User: The target is the polyhydroxyalkanoic acid system protein from Nitrobacteraceae.

Target sequence: MAQPFIVSIPHRLGKEEATRRLKTGLGSVRSEYGKILQINEEIWSGDRLAFQLTALKQQVGGTIEVAEDHVKLEVMLPWLLAGLAHGIQATIRSRATRMLEKKTTDV

Starting binder: MSLEELRELIEALERADGMSDEELFEFIIENGGPEVARFMRRLAEEEGREFPARFFRRELRGFIIILKAIYKILEEVRKSQ

A model of the two together, with the target as the first chain:
């Protein structure tokens, strides 16, 4: 079972400029990563991109939605990878909290 | 998730890829949550303790490349803001 993985990026660019920058990024990926990664799908429908990427036989599909003040990427991950990604995120946050607590103690 | 959190995730996964098979197995158990942990332990019982880490490492390496590409695409939105 796949689960969504979401990245949201605020911006002040407006839809048209944000879209232009995303297309620039896709071009950069093609030129820099083209030997190890394939863009199998790039379909624009209004303010929404549907994409599929493949590297080392791992395949991930998803969408990018472009709004006036943010960009939202959503990819579907196999549940093992999704679980690990969420757990790592939680661990990073927990570690940062513990570092702050240690900084404030005399031990 | 923010773009900075994505970068940190990529870095953590790269460190995990540098672990031994045994260390990676423990890392997945510790970070994947109870259902992932149960699955990985069951797989180790059925296929041998080396199999879950070896299988997952193949998946992980492709995933790291894909996340790096995604990061490169999304960072274009952050430039000059």
């Amino acid at each position: 079972m796949a689960q969504p993985f979401i990245v949201s990026i605020p911006h002040r660019l407006g839809k048209e400029e944000a879209t232009r920058r995303l297309k620039t990024g896709l071009g950069s990926v093609r030129s820099e990563y083209g030997k190890i990664l394939q863009i199998n799908e790039e379909i624009w429908s209004g303010d929404r991109l549907a994409f599929q990427l493949t590297a080392l036989k791992q395949q991930v599909g998803g969408t990018i939605e472009v709004a006036e003040d943010h960009v939202k990427l959503e990819v579907m991950l196999p549940w093992l990878l999704a679980g690990l990604a969420h757990g790592i995120q939680a661990t990073i946050r927990s570690r940062a909290t513990r570092m702050l607590e240690k900084k404030t103690t005399d031990v | 998730m923010s773009l900075e959190e994505l970068r940190e995730l990529i870095e953590a996964l790269e460190r995990a890829d540098g672990m031994s098979d045994e260390e990676l197995f423990e890392f997945i158990i510790e970070n994947g949550g109870p259902e992932v942990a149960r699955f990985m332990r069951r797989l180790a019982e059925e296929e041998g303790r080396e199999f879950p880490a070896r299988f997952f490492r193949r998946e992980l390496r492709g995933f790291i490349i894909i996340l790096k590409a995604i990061y490169k695409i999304l960072e274009e939105v952050r430039k000059s803001q």

Reply: All structures and outcomes here are computed, not measured, with binding changes reflecting how a prediction model scores each variant's interface.

User: The first round makes the binder mutations Glu35Arg and Gly62Pro. Glu35 only grazes target Trp79, as Gly62 does target Ala55, Leu56 and Gln58. What happens?

Reply: The pair is predicted to strengthen binding and becomes the current lead. Arg35 rests against target Met1 and Trp79, while Pro62 settles onto the residues glycine skimmed. Both probably fill spare room, though their contributions cannot be separated.

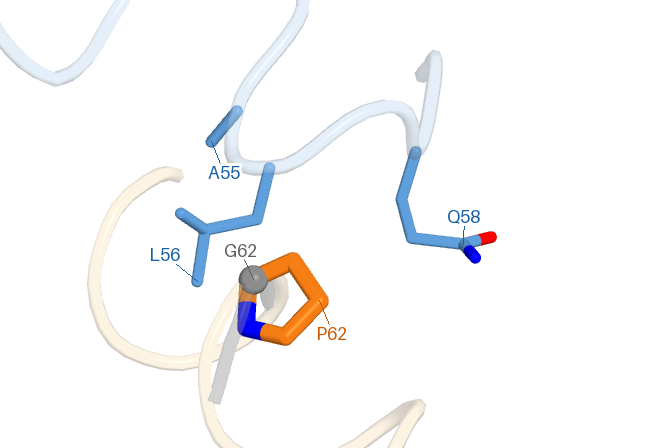
Gly62Pro, with the old residue gray, the new one orange, and target Ala55, Leu56 and Gln58 blue. In every panel, a dashed line is a polar contact in that particular model; the discussion ignores those that don't recur across predictions.

User: Next are Phe63Trp and Leu67Phe in helix 4. Phe63 contacts target Leu77 and Leu81, and Leu67 meets target Phe5.

Reply: This variant is superior by the score, so both mutations carry forward. Trp63 adds target Val60, Val75 and Pro78, and Phe67 spans target Phe5, Leu77 and Leu81. Larger rings seem to cover this hydrophobic patch more fully.

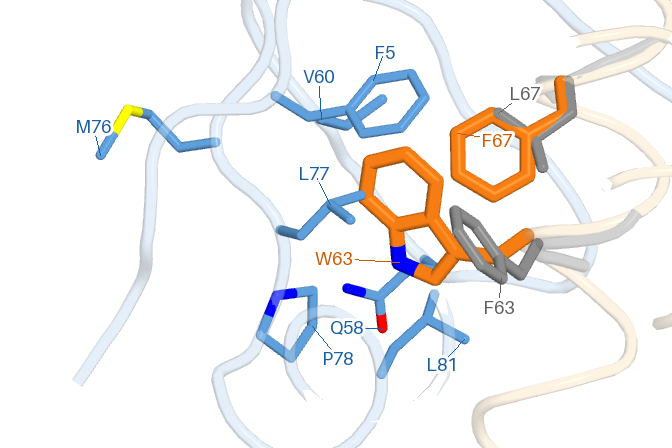
Phe63Trp and Leu67Phe with target Phe5, Val60, Leu77, Pro78 and Leu81.

User: What about Val36Tyr and Val77Tyr? Val36 lies against target Trp79 and Leu80, and Val77 against target His11, Leu22 and Val71.

Reply: They are predicted to weaken binding, and the current lead stays. Both tyrosines reach further and hydrogen bond to the target backbone, Tyr36 at Leu80 and Tyr77 at Ala18 and Leu22. However, binder Arg35, Glu59 and Ile73 lose contacts, so the bulk may displace other parts of the interface.

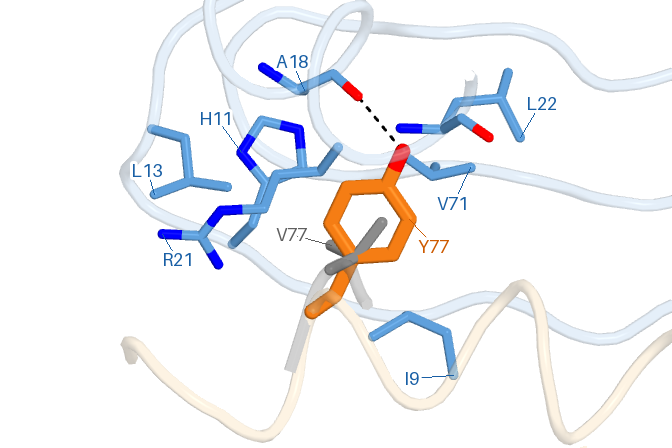
Val77Tyr with target His11, Ala18, Leu22 and Val71.

User: Now Met1Ala and Asn31Ser. Binder Met1 touches target Phe5 and Gln89 and forms backbone hydrogen bonds with target Ile6 and Ser8. Asn31 skims the target helix around Gly87.

Reply: Predicted binding is essentially unchanged, and neither is kept. Ala1 loses the side-chain contacts but retains the hydrogen bonds, suggesting that the backbone matters more here. Ser31 remains peripheral.

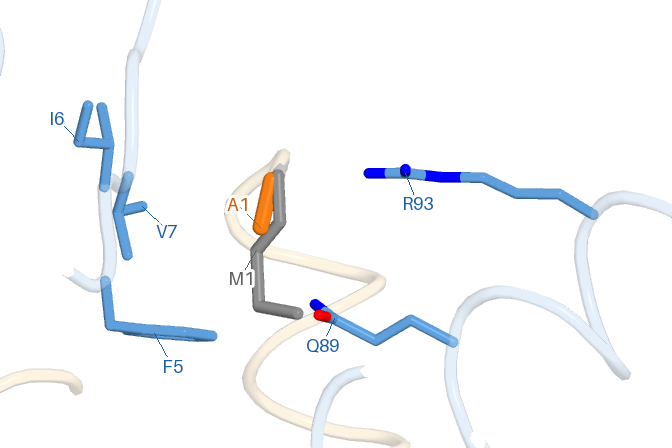
Met1Ala with target Phe5, Ile6 and Gln89.

User: How do Phe39Leu and Glu76Gln fare? Phe39, in helix 3, covers target Trp79 and Leu80. Glu76 contacts target Arg21 and Thr24, with a backbone hydrogen bond to the arginine.

Reply: The result is inferior to the current lead by the score. Leu39 keeps the same partners, Gln76 trades target Thr24 for Gly25, and binder Glu59 leaves target Pro78. Leucine may cover the tryptophan less well, but these small shifts give no clear explanation.

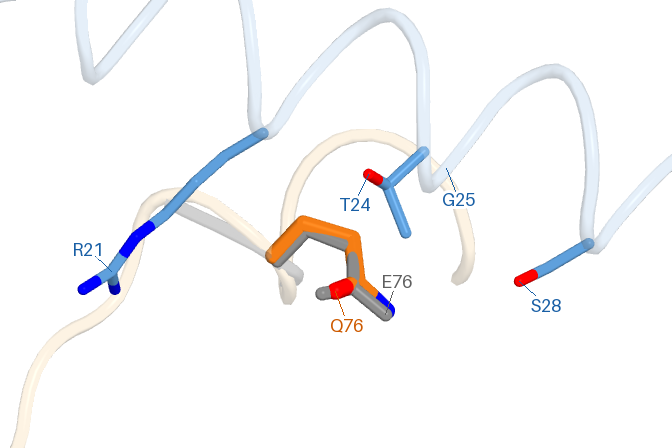
Glu76Gln with target Arg21, Thr24 and Gly25.

User: And Leu6Val with Phe39Asn? Leu6, in helix 1, meets target Phe5, while Phe39 sits on target Trp79 and Leu80.

Reply: Weaker binding is predicted, so both are dropped. Val6 touches target Val7 instead of Phe5, Asn39 loses target Leu80, and binder Phe56 loses target Leu81. Smaller side chains, one of them polar, probably leave hydrophobic surface uncovered.

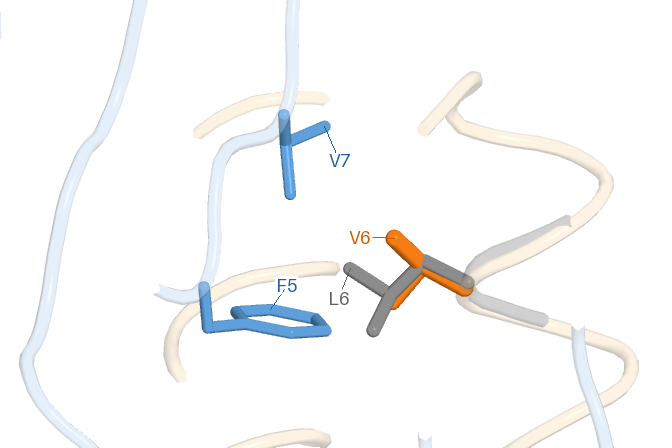
Leu6Val with target Phe5 and Val7.

User: The next round pairs Asn31Phe with Arg78Ala. Asn31 makes only glancing contacts, and Arg78 leans on target Ile9.

Reply: By the score it is about level with the current lead, which stands. Phe31 reaches target Thr91, while Ala78 largely lets go of target Ile9. Either the effects cancel or neither contact matters much.

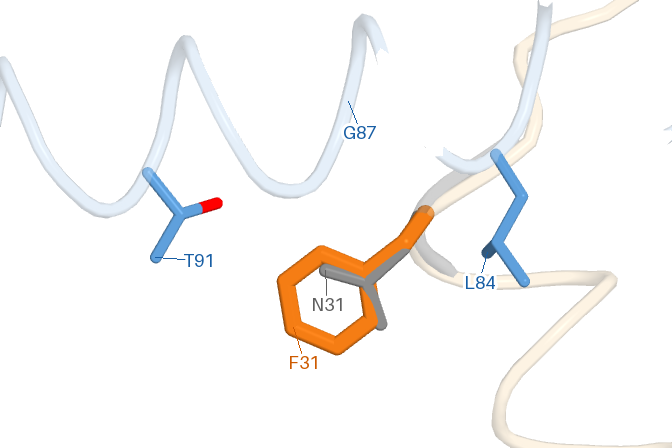
Asn31Phe with target Leu84, Gly87 and Thr91.

User: What of Phe27Met and Phe39Pro? Phe27, in helix 2, contacts target Leu84 and Ile88, and Phe39 has target Trp79 and Leu80.

Reply: Together they are predicted to weaken binding and are set aside. Met27 loses target Ile88 and Pro39 loses target Leu80, although binder Asn31 gains a hydrogen bond to target Thr91. Reduced hydrophobic coverage is a likely cause, and proline may also strain helix 3.

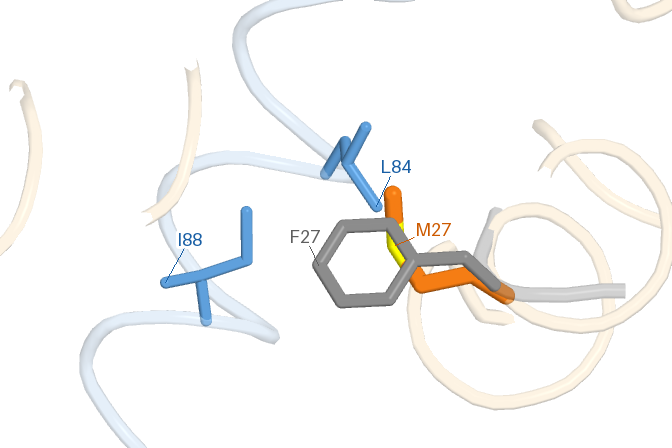
Phe27Met with target Leu84 and Ile88.

User: Then come Ile70Arg and Ser80Asn. Ile70, in helix 4, touches target Leu73, while Ser80, in the tail, brushes target Arg21.

Reply: This design is far inferior by the score and is discarded. Arg70 extends among target Phe51, Leu53, Leu73 and Val75, hydrogen bonding to the target backbone at Val60 and Gly61. Burying a charge among such nonpolar residues probably costs more than those bonds repay. Asn80 has no stable contact.

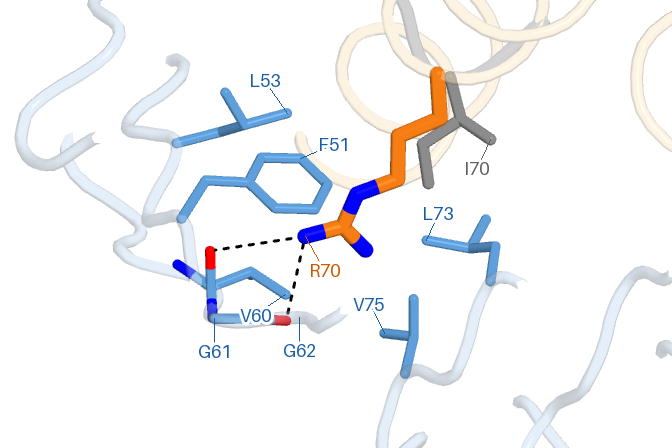
Ile70Arg with target Phe51, Leu53, Val60, Gly61, Leu73 and Val75.

User: What do Asn31His and Glu59Gln do? Asn31 sits loosely beside the target helix, and Glu59 rests on target Pro78.

Reply: They leave predicted binding about the same, and the current lead holds. His31 is similarly loose, and Gln59 only grazes target Pro78 and Leu80. Neither original side chain appears essential.

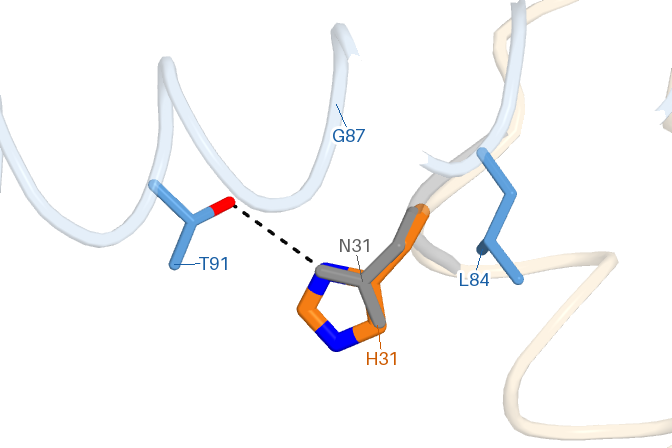
Asn31His with target Leu84, Gly87 and Thr91.

User: How about Lys79Gln and Ser80Phe? Both original tail residues lightly touch target Arg21.

Reply: The score hardly moves, so neither is adopted. Gln79 meets target Leu13, Phe80 finds no steady partner, and binder Glu76 loses its hydrogen bond to target Arg21. An aromatic ring presumably offers little without a surface to lie on.

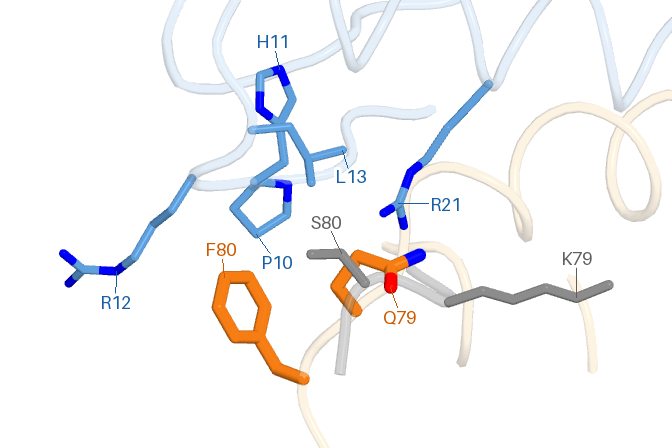
Lys79Gln and Ser80Phe with target His11, Leu13 and Arg21.

User: Next, Glu59Arg and Ile70Leu replace residues touching target Pro78 and Leu73, respectively.

Reply: Predicted binding is comparable, leaving the current lead in place. Arg59 has no lasting contact, while Leu70 nestles against target Phe51, Leu53 and Leu73. That fits a pocket that accepts similar aliphatic side chains but disfavors arginine.

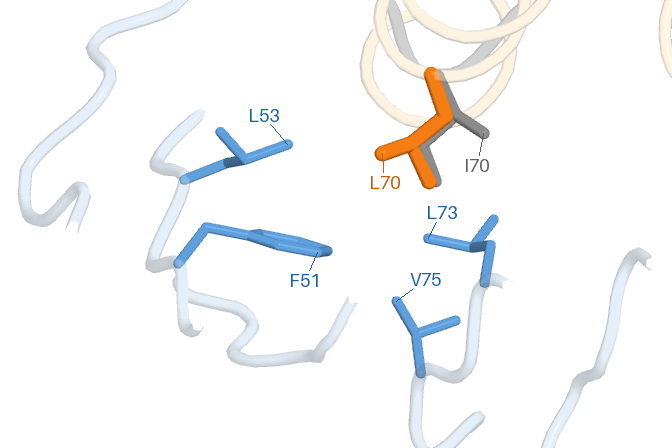
Ile70Leu with target Phe51, Leu53 and Leu73.

User: What follows from Leu6Phe and Leu13Phe in the binder's helix 1? Leu6 contacts target Phe5, and Leu13 only just reaches target Leu81, Leu84 and Ile88.

Reply: Binding is predicted to strengthen, making this the current lead. Phe6 covers target Phe5 and Val7, and Phe13 sits against target Leu84, Ala85 and Ile88. Binder Leu60 and Ile70 also gain contacts. The rings plausibly close gaps left by leucine, but neither can be credited alone.

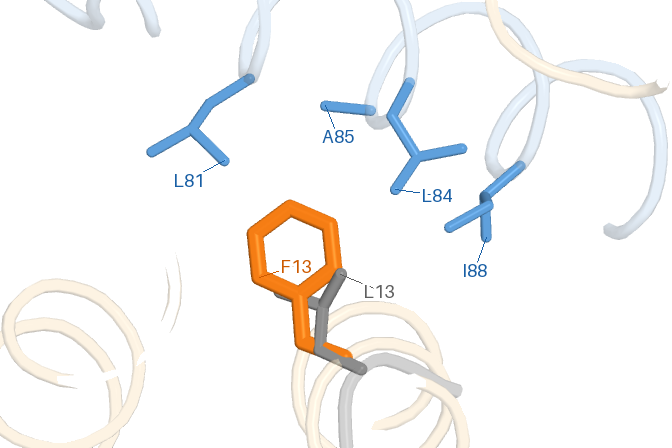
Leu13Phe with target Leu81, Leu84, Ala85 and Ile88.

User: Now Lys72Met with Ser80Asn. Lys72 lies along target Ser28, Val29, Glu32 and Tyr33, forming a salt bridge with the glutamate. Ser80 has no steady partner.

Reply: It is roughly a tie by the score, and neither is retained. Met72 keeps those neighbors without the salt bridge, so the charge may be dispensable. Asn80 stays unengaged, and its tolerance here points to Ile70Arg as the cause of the earlier drop.

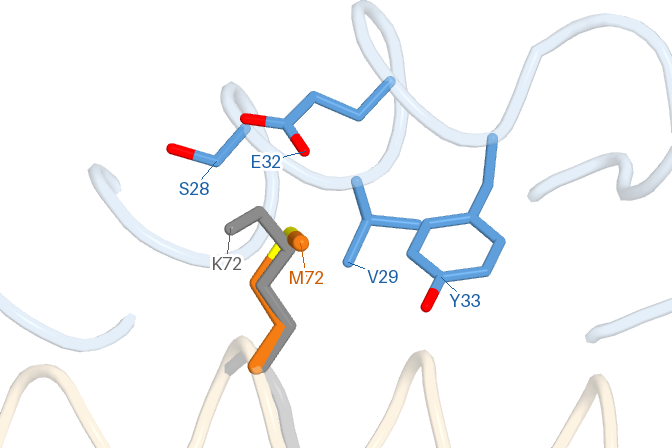
Lys72Met with target Ser28, Val29, Glu32 and Tyr33.

User: And Phe39Trp with Phe67Val? Phe39 contacts target Trp79 and Leu80, while Phe67 bridges target Phe5 and Leu77.

Reply: This round is predicted to weaken binding greatly, so the current lead remains. Trp39 keeps both partners, but Val67 has no stable target contact. A gap at position 67 is the likelier cause, though tryptophan's bulk could contribute.

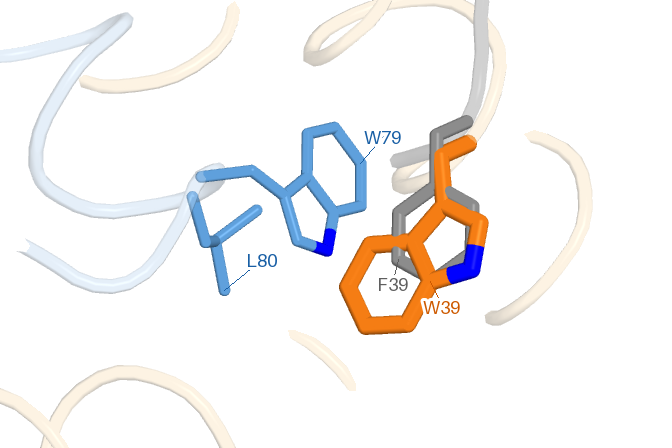
Phe39Trp with target Trp79 and Leu80.

User: What about Met1Ile and Glu8Tyr? Binder Met1 touches target Phe5 and Gln89 alongside its backbone bonds, and Glu8 meets target Ile92.

Reply: The score rates this variant inferior, and it is not kept. Ile1 preserves the contacts and adds target Val7, while Tyr8 spreads over target Ile88, Thr91, Ile92 and Arg95. Binder Glu5 no longer rests against target Arg93, which may matter, but the contacts do not clearly explain the decline.

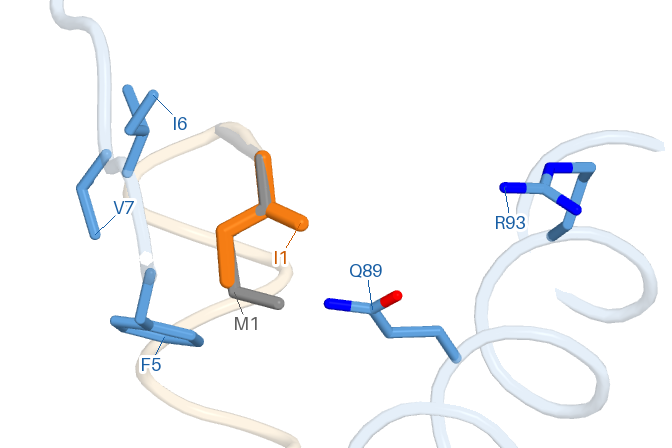
Met1Ile with target Phe5, Val7, Gln89 and Arg93.

User: Which design is best overall, and what does this target want from a binder?

Reply: The best carries Leu6Phe, Leu13Phe, Glu35Arg, Gly62Pro, Phe63Trp and Leu67Phe. It is far superior to the start by the score, with a confidently predicted interface.

Final binder: MSLEEFRELIEAFERADGMSDEELFEFIIENGGPRVARFMRRLAEEEGREFPARFFRRELRPWIIIFKAIYKILEEVRKSQ

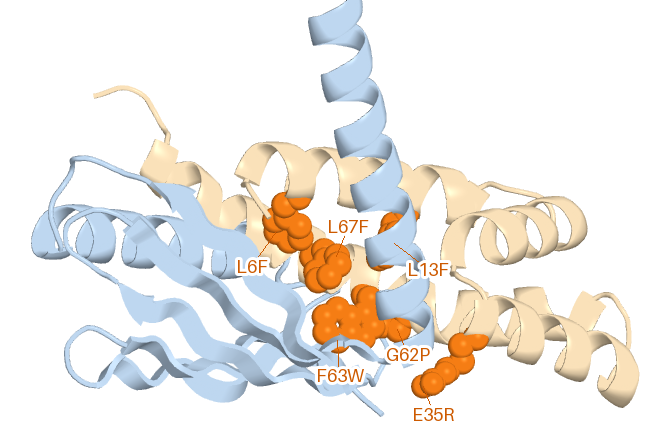
The final complex, with the target pale blue, the binder pale orange and the mutated side chains as orange spheres.

The predictions favor broad hydrophobic coverage. Binder Phe6 and Phe67 cover target Phe5, Phe13 and Phe27 cover target Leu84 and Ile88, Trp63 lies around target Leu77, and Phe39 covers target Trp79 and Leu80. Arg35 and Pro62 add close contacts. Along helix 4, aliphatic side chains at 65, 66, 73 and 74 line the interface, though they go untested, and position 70 suits isoleucine or leucine. Position 1 pairs with the target through its backbone, while 31, 59, 72 and 78 to 80 appear tolerant.

Because mutations come in pairs, individual preferences remain inferences. The predictions argue against a charge at 70, smaller residues at 6, 27 or 67, replacing Phe39, and tyrosines at 36 and 77 together. Added bulk seems most useful where it fills a hydrophobic gap, and extra contacts alone do not ensure stronger predicted binding.